Scientist: This site on a bacterial MaoC dehydratase-like protein mixes hydrophobic side chains with charged and polar ones. How does a nanobody cover the greasy parts without stranding polar groups away from water?

The target sequence is: MSLVGATRDLALVVEADAASVAAFAASLDTPAGRVPTTYPIRWLTRPEIVAVVAELGADRPGALPVHELQTIEMTSPLPIGQPLDLKVSAARTDAIHVTVEAEIRDGGTLVGRMHAVLRLMP

The starting nanobody is: DVQLVESGGGLVQAGGSLRLSCAASGFTFSYYLMYWGRQAPGKGREWVSGIDSEDGSTAYASSVKGRFTISRDNAKNTLYLQMNNLKPEDTALYYCARSGFGLGGGVIRPFEHWGQGTQVTVSS

Co-folded model of the target and the binder:
């Protein structure tokens, strides 16, 4: 059965841990004490999200997802050490693509949005 | 240099168990999400399981859920896969992989490196 048009939604609690942010900043040669604006993209590889993407590609056995495109737009600075809500919507958009949309919220207030396009590679 | 070395594969009868290990070096293991994948003869690669670096959250492909358990020991830089109630369709070369979204993020490669793999063969 084709999965084109299928969708999955999930919600996660995430947190920008101070130590993980510092290590991420160091890998990008970013000054200490700053949160890189791309830090939240790492949350798109959370196992819960990877499992959903795998389900959306299950009609193509042996195809692994590869990120082709990612965007992130932040509306406010990312809080450090604060539990945040990540609302995720994934969709199988055509024969070889899955999209992942995510909203980052702090107590209901939008902090940012992420979008990824993944290709199912044989 | 990032290195991943799998071990623990073998020949086992259906219904049996194996425990795979993946020894990691050349990076800060505790900061990265880790995966297991597999490739059956004549087929493409399949994601099997993943484990998060921070809270230990896990997820599994539906074909293995309830039978396989992923775990990690950050002190030993080692990833594990406990495989129970093995079936002939689990026969594959098993690889561990490091996520490209770890603490060294940036340009995205969803899986950066697969080890050489360890063969699991399940006889009926």
């Amino acid at each position: 059965m084709s999965l084109v048009g299928a969708t999955r939604d999930l919600a996660l609690v995430v947190e920008a841990d101070a130590a993980s942010v510092a290590a991420f900043a160091a890998s990008l040669d970013t000054p200490a004490g700053r949160v890189p604006t791309t830090y939240p993209i790492r949350w798109l590889t959370r196992p819960e999200i990877v499992a959903v993407v795998a389900e959306l590609g299950a009609d193509r056995p042996g195809a692994l997802p590869v990120h082709e495109l990612q965007t992130i737009e932040m509306t406010s600075p990312l809080p450090i050490g604060q539990p945040l809500d990540l609302k995720v919507s994934a969709a199988r958009t055509d024969a070889i693509h899955v999209t992942v949309e995510a909203e980052i919220r702090d107590g209901g207030t939008l902090v940012g949005r992420m979008h990824a396009v993944l290709r199912l590679m044989p | 240099d990032v290195q991943l070395v799998e071990s623990g594969g073998g020949l086992v009868q259906a219904g049996g168990s194996l425990r795979l290990s993946c020894a990691a070096s050349g990076f800060t293991f505790s900061y990265y999400l880790m995966y297991w994948g597999r490739q059956a003869p004549g087929k493409g690669r399949e994601w099997v399981s993943g484990i998060d670096s921070e809270d230990g959250s896990t997820a599994y492909a539906s074909s293995v859920k309830g039978r396989f358990t992923i775990s990690r020991d950050n002190a030993k830089n080692t990833l594990y896969l406990q495989m129970n109630n093995l079936k002939p369709e689990d026969t594959a070369l098993y690889y561990c992989a490091r996520s490209g979204f770890g603490l060294g993020g940036g340009v995205i490669r969803p899986f950066e490196h697969w080890g050489q793999g360890t063969q699991v063969t399940v006889s009926s």

Colleague: The structures and binding outcomes here are computed predictions, and none has been measured. Numbering runs sequentially along each chain, without an antibody scheme. Each variant is compared with the parent sequence, meaning the best design so far.

Scientist: What does L103I do in the binder's CDR3 loop?

Colleague: It scores level with the parent sequence and is not kept. Neither version has a reliable pose, so contacts cannot tell us what moving the side-chain branch does.

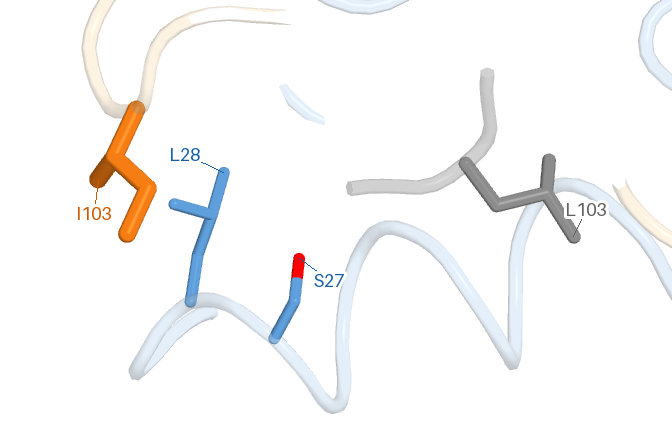
L103I near target Ser27 and Leu28, with the old binder overlaid on the new pose, the old side chain gray, the new one orange and target residues blue. In every panel, a dashed line is a polar contact in that particular model; the text counts only contacts that most of the models share.

Scientist: And F111K, in the same loop?

Colleague: It is predicted to diminish binding, so Phe111 stays. A charge replaces an aromatic ring, perhaps removing useful hydrophobic surface, but both poses are too uncertain to say.

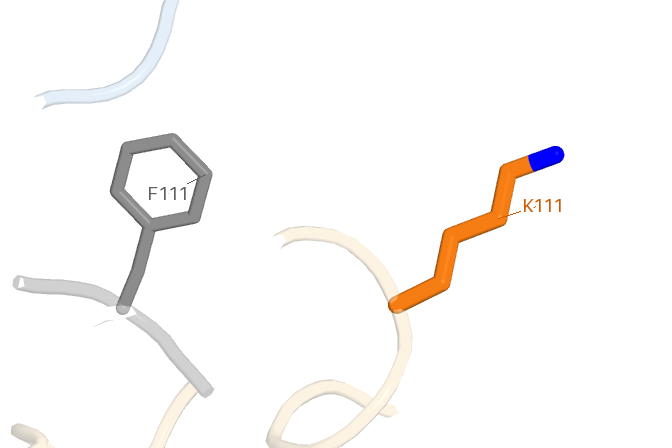
F111K, with the old binder overlaid on the new pose and no target residue close enough to draw.

Scientist: What about T58L in CDR2, with L103F and G105W in CDR3?

Colleague: The combination is predicted to be tolerated, without gain, and is set aside. A pose does emerge: binder Trp105 rests against target Ile41 and Gln70, while Leu58 only grazes the target and Phe103 finds no consistent partner.

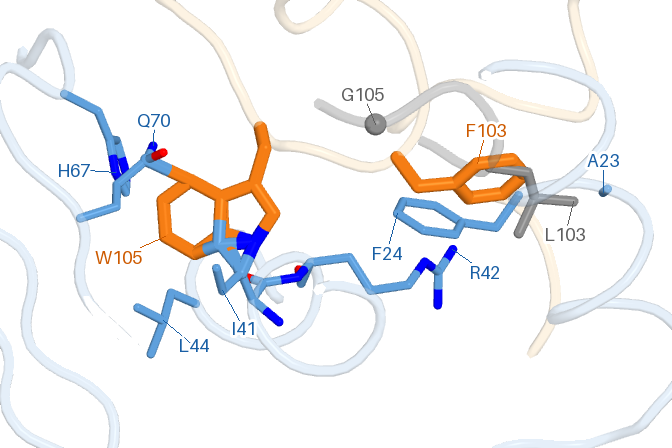
L103F and G105W, with target residues including Phe24, Ile41 and Gln70.

Scientist: How does P110I fare in CDR3?

Colleague: It is predicted to boost binding and becomes the parent sequence. An uncertain pose gives way to one with Ile110 against target Val50 and His67. Isoleucine may help by supplying hydrophobic surface, by freeing the backbone from proline's ring, or both.

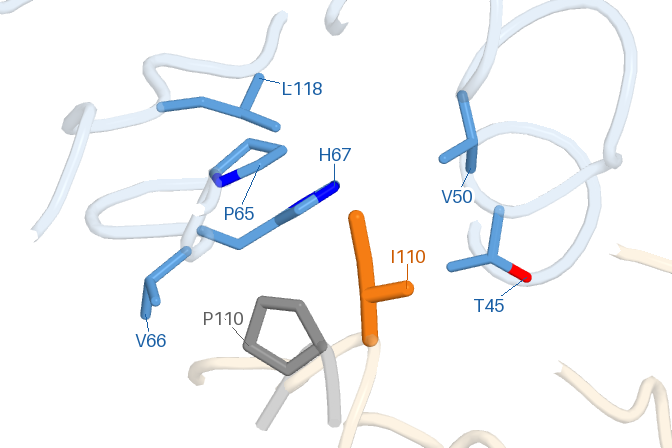
P110I among target residues including Val50, Pro65 and His67.

Scientist: What about T58L alone?

Colleague: It scores about the same and is not adopted. Either side chain merely brushes target Pro47. Elsewhere, some packing on target Arg46 and Pro47 disappears, and binder Glu54 loses its hydrogen bond to target Ser20 and nears the target's like-charged Asp17, all without evident cost.

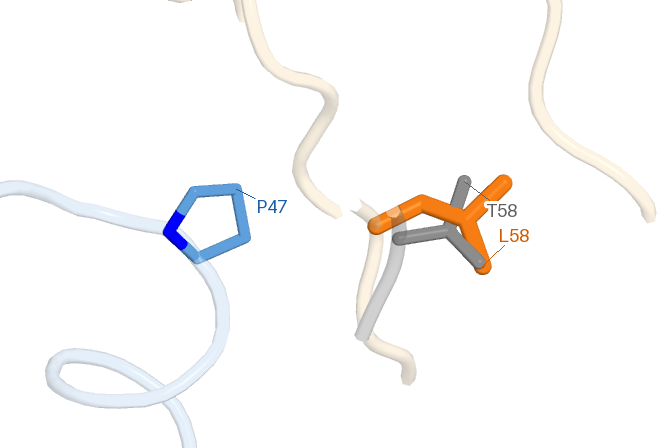
T58L beside target Pro47.

Scientist: And Y32H in CDR1?

Colleague: This change is predicted to be advantageous and is carried forward. Neither ring contacts the target consistently, so the effect is probably indirect. Binder Asp52 gains packing on target Arg46, while binder Leu33 and Trp114 lose packing on target Pro47 and Leu64, respectively. That does not clearly explain the gain.

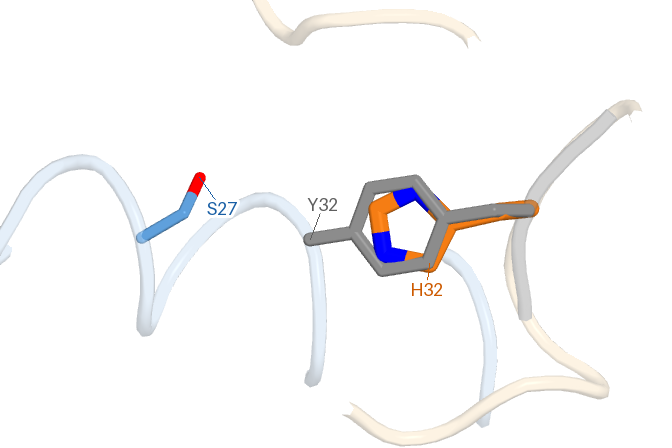
Y32H with target Ser27.

Scientist: What happens with I108L, I110P and E112Q in CDR3?

Colleague: The variant scores below the parent sequence and is dropped. Binder Ile108 lies against target Ile41, Thr45 and Gln70, with a backbone hydrogen bond to Gln70; leucine keeps only Ile41. Pro110 retains target His67 but loses Val50, and position 112 stays unengaged either way. The thinner interface is a plausible cause, though no single change can be blamed.

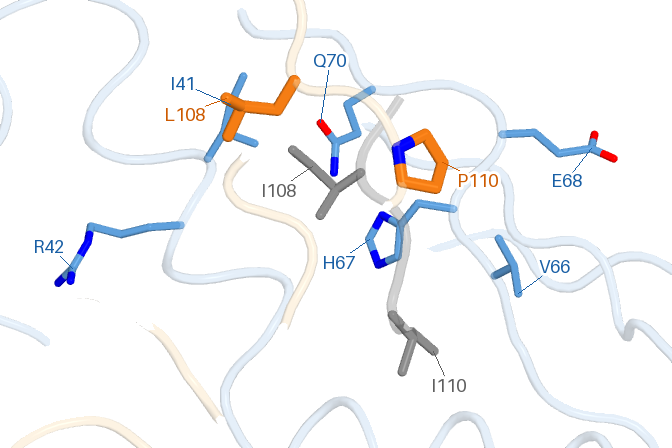
I108L and I110P near target Ile41, His67 and Gln70, with the old binder overlaid on the new pose.

Scientist: And I51V, D52Q and E54A in CDR2?

Colleague: Together they are predicted to be severely damaging, and are discarded. In the parent sequence, Asp52 forms a salt bridge with target Arg46, Glu54 hydrogen-bonds to target Ser20 and Tyr39, and Ile51 skims target Pro47. The variant has no dependable pose. Removing both carboxylates may cost the loop its polar anchoring.

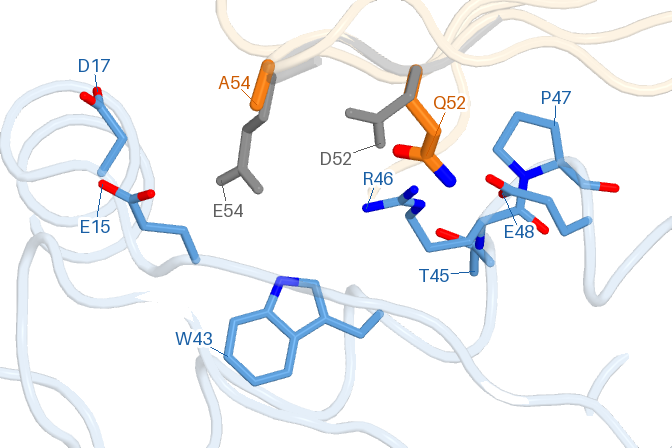
D52Q and E54A near target Trp43, Arg46 and Pro47, with the variant overlaid on the earlier pose.

Scientist: How about I110P, F111L and E112D in CDR3?

Colleague: This variant scores far below the parent sequence and is rejected. Binder Ile110 covers target Val50 and His67, Phe111 covers target Leu64, and Glu112 has no regular partner. After the changes, the pose is uncertain. Shrinking two adjacent hydrophobic side chains while constraining the backbone may unseat the loop.

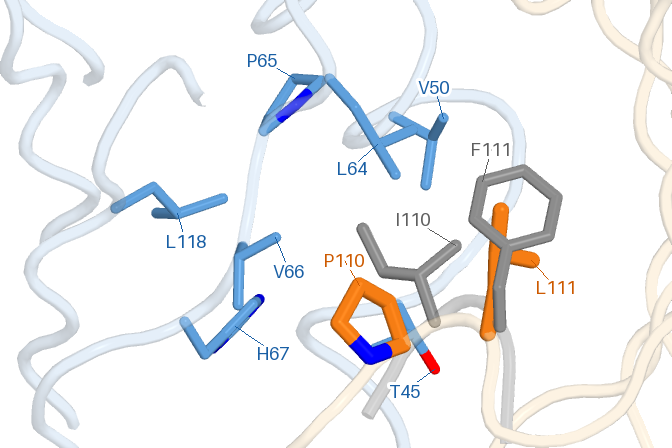
I110P and F111L with target residues including Val50, Leu64 and His67.

Scientist: What does E54D do in CDR2?

Colleague: It is predicted to diminish binding, so Glu54 remains. The shorter acid trades hydrogen bonds with target Ser20 and Tyr39 for a salt bridge with target Arg42, but sits near target Asp17. Binder Ile108 also loses its backbone hydrogen bond to target Gln70. In this parent sequence, repulsion and lost bonds may outweigh the new bridge.

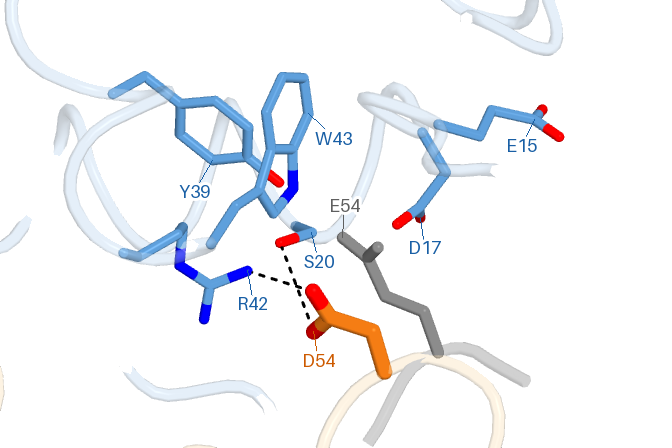
E54D among target residues including Asp17, Ser20, Tyr39 and Arg42.

Scientist: And G105Y in CDR3?

Colleague: It scores below the parent sequence, and glycine stays. Gly105 grazes target Gln70, whereas tyrosine finds no lasting contact, although binder Ile108 gains packing on target Arg42. The ring may restrict the loop while offering little in return.

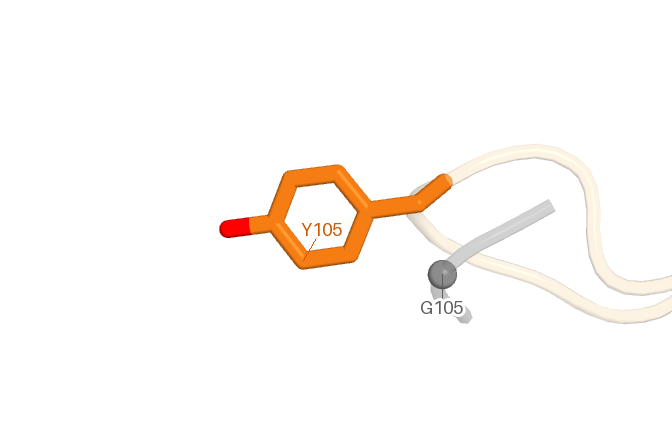
G105Y, with no target residue close enough to draw.

Scientist: What about D52S in CDR2?

Colleague: It is predicted to boost binding greatly and is kept. Ser52 gives up aspartate's salt bridge to target Arg46 and only skims that residue and Pro47. Binder Glu54 takes over the bridge, losing its bond to target Tyr39. Binder Leu103 reaches target Ser27, and Val107 replaces Ile108 in packing against target Gln70. A small, neutral residue may let the loops settle better while a neighbouring acid pairs with the arginine.

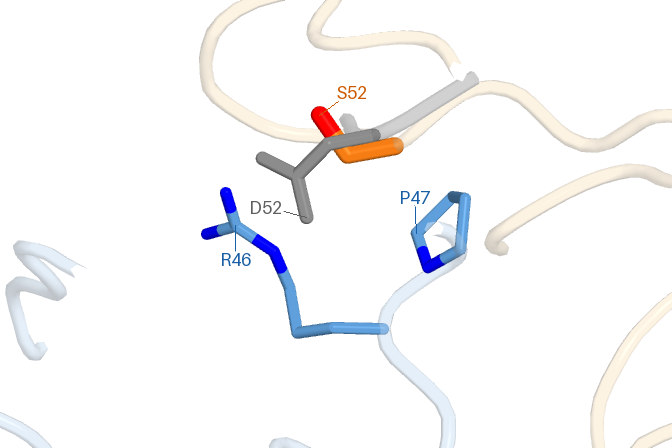
D52S beside target Arg46 and Pro47.

Scientist: How does L33Q fare in CDR1?

Colleague: It scores above the parent sequence and replaces it. Leucine lies against target Arg46 and Pro47; glutamine shifts to Thr45 and Arg46. Binder Ser52, Ser99 and Ile108 gain packing, while Leu103 and Val107 lose some. An amide may suit this partly polar surface better, though no new hydrogen bond appears.

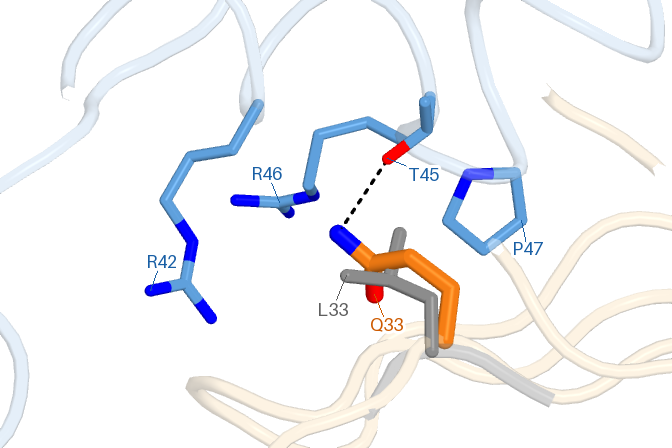
L33Q with target Arg42, Thr45, Arg46 and Pro47.

Scientist: And F101Y, R109T and F111M in CDR3?

Colleague: They are predicted to be tolerated, but bring no advantage and are left out. Tyr101 keeps target Arg42 and loses Phe24, Thr109 gives up faint contacts, and Met111 only brushes target Leu64. Binder Ile110 gains target Pro65, which may partly compensate.

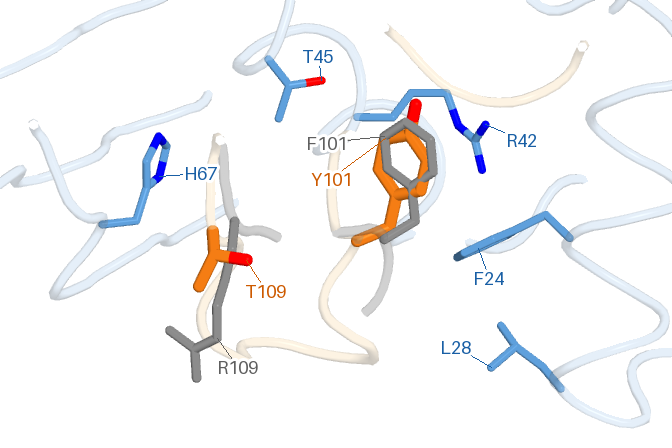
F101Y and R109T with target residues including Phe24, Arg42 and His67.

Scientist: What happens with S30I, E54D and G104H, one in each CDR?

Colleague: The set is predicted to be advantageous, and all three changes are carried forward. Where Glu54 bridges only target Arg46, Asp54 bridges both Arg42 and Arg46. Binder Ser53 gains a hydrogen bond to target Arg42, and binder Phe101 and Leu103 reach target Ala23 and Thr38, respectively. Ile30 and His104 have no consistent partners but could act indirectly. Since E54D alone scores lower in an earlier parent sequence, its value probably depends on its neighbours, perhaps Ser52.

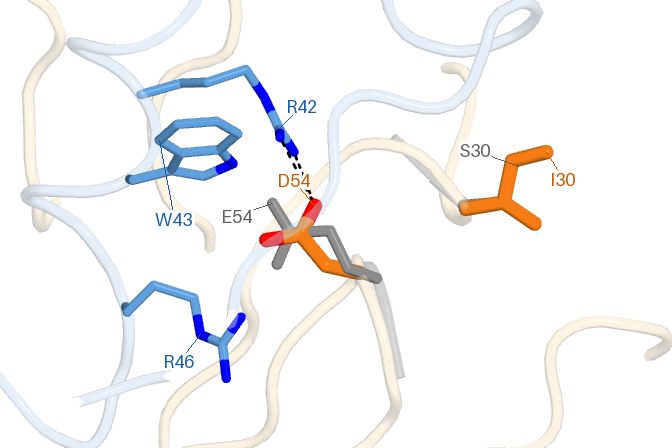
E54D and S30I, with target Arg42, Trp43 and Arg46.

Scientist: What does I110F do in CDR3?

Colleague: Predicted binding is essentially unchanged, so isoleucine stays. The ring keeps target Val50 and His67 and adds Thr45, Ile49, Pro65 and Leu118. However, binder Ser53 and Asp54 lose their polar links to target Arg42, which may cancel the benefit of broader packing.

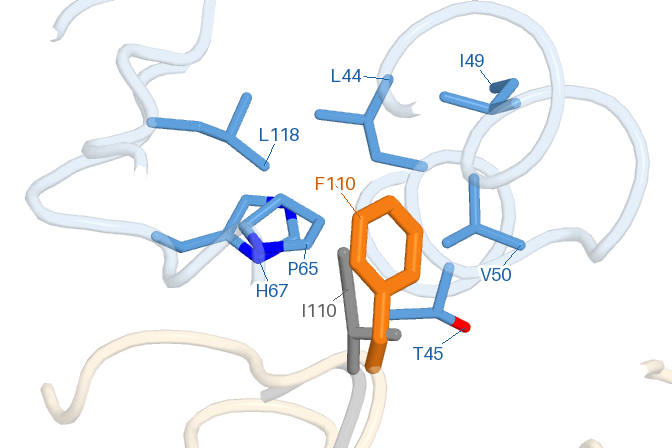
I110F among target residues including Ile49, Val50, His67 and Leu118.

Scientist: And S53F in CDR2?

Colleague: It scores on a par with the parent sequence and is not retained. Serine's hydrogen bond to target Arg42 gives way to ring packing on target Ser20 and Arg42. Binder Asp54 loses its bridge to that arginine, while binder Ser57 gains a hydrogen bond to target Arg46. The exchanges appear to balance.

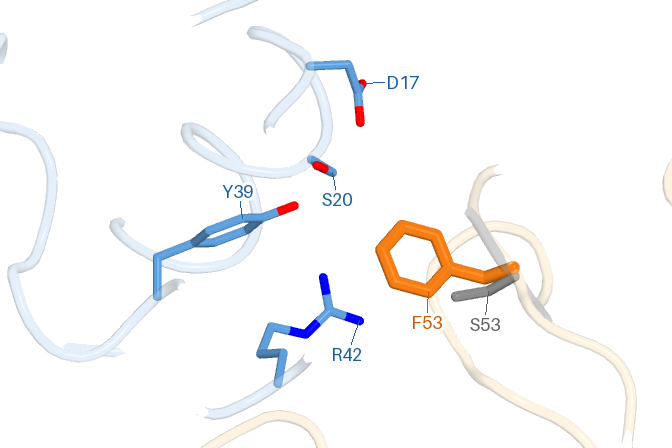
S53F with target Asp17, Ser20, Tyr39 and Arg42.

Scientist: What about Q33E in CDR1, with F101L and L103R in CDR3?

Colleague: The combination is predicted to be damaging and is dropped. Glu33 keeps glutamine's packing but forms no salt bridge with target Arg46. Leu101 exchanges target Arg42 for Ser27. Arg103 only skims target Ser27 and Leu28, where leucine nestles against Leu28 and Thr38. A charge may suit that patch poorly, but the changes cannot be separated.

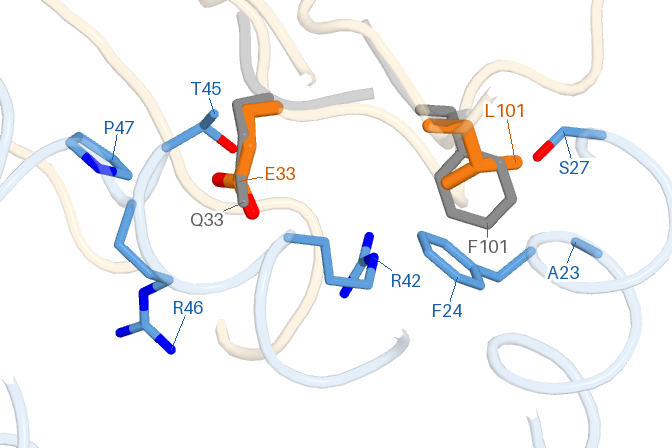
F101L and Q33E with target residues including Phe24, Arg42 and Arg46.

Scientist: Which design is best overall?

Colleague: The one carrying S30I, Y32H, L33Q, D52S, E54D, G104H and P110I. It scores far above the start and has a confidently predicted interface.

Its sequence is: DVQLVESGGGLVQAGGSLRLSCAASGFTFIYHQMYWGRQAPGKGREWVSGISSDDGSTAYASSVKGRFTISRDNAKNTLYLQMNNLKPEDTALYYCARSGFGLHGGVIRIFEHWGQGTQVTVSS

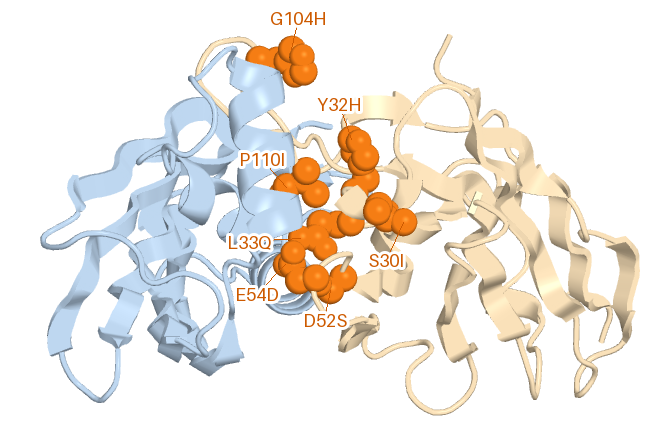
The whole final complex, with the target pale blue, the binder pale orange and side chains that differ from the start as orange spheres.

Scientist: So what does this target want from a binder?

Colleague: The predictions favor a hydrophobic CDR3 beside a polar CDR2. Binder Phe101 and Leu103 cover the target surface around Phe24 and Leu28. Ile108 rests on target Phe24, Ile41 and Arg42, with a backbone bond to Gln70. Ile110 meets target Val50 and His67, and Phe111 joins the binder's framework in covering target Leu64.

Around target Arg42 and Arg46, the favored arrangement is glutamine at binder position 33, a small neutral residue at 52, and acids at 54 and 55, with the preferred length at 54 apparently depending on context. The predictions argue against proline at 110, lysine at 111 and tyrosine at 105. Combined changes also cast doubt on arginine at 103 and on removing the acids at 52 and 54 together. Extra bulk at 53 or 110 brings no predicted gain, perhaps because it costs polar bonds to target Arg42.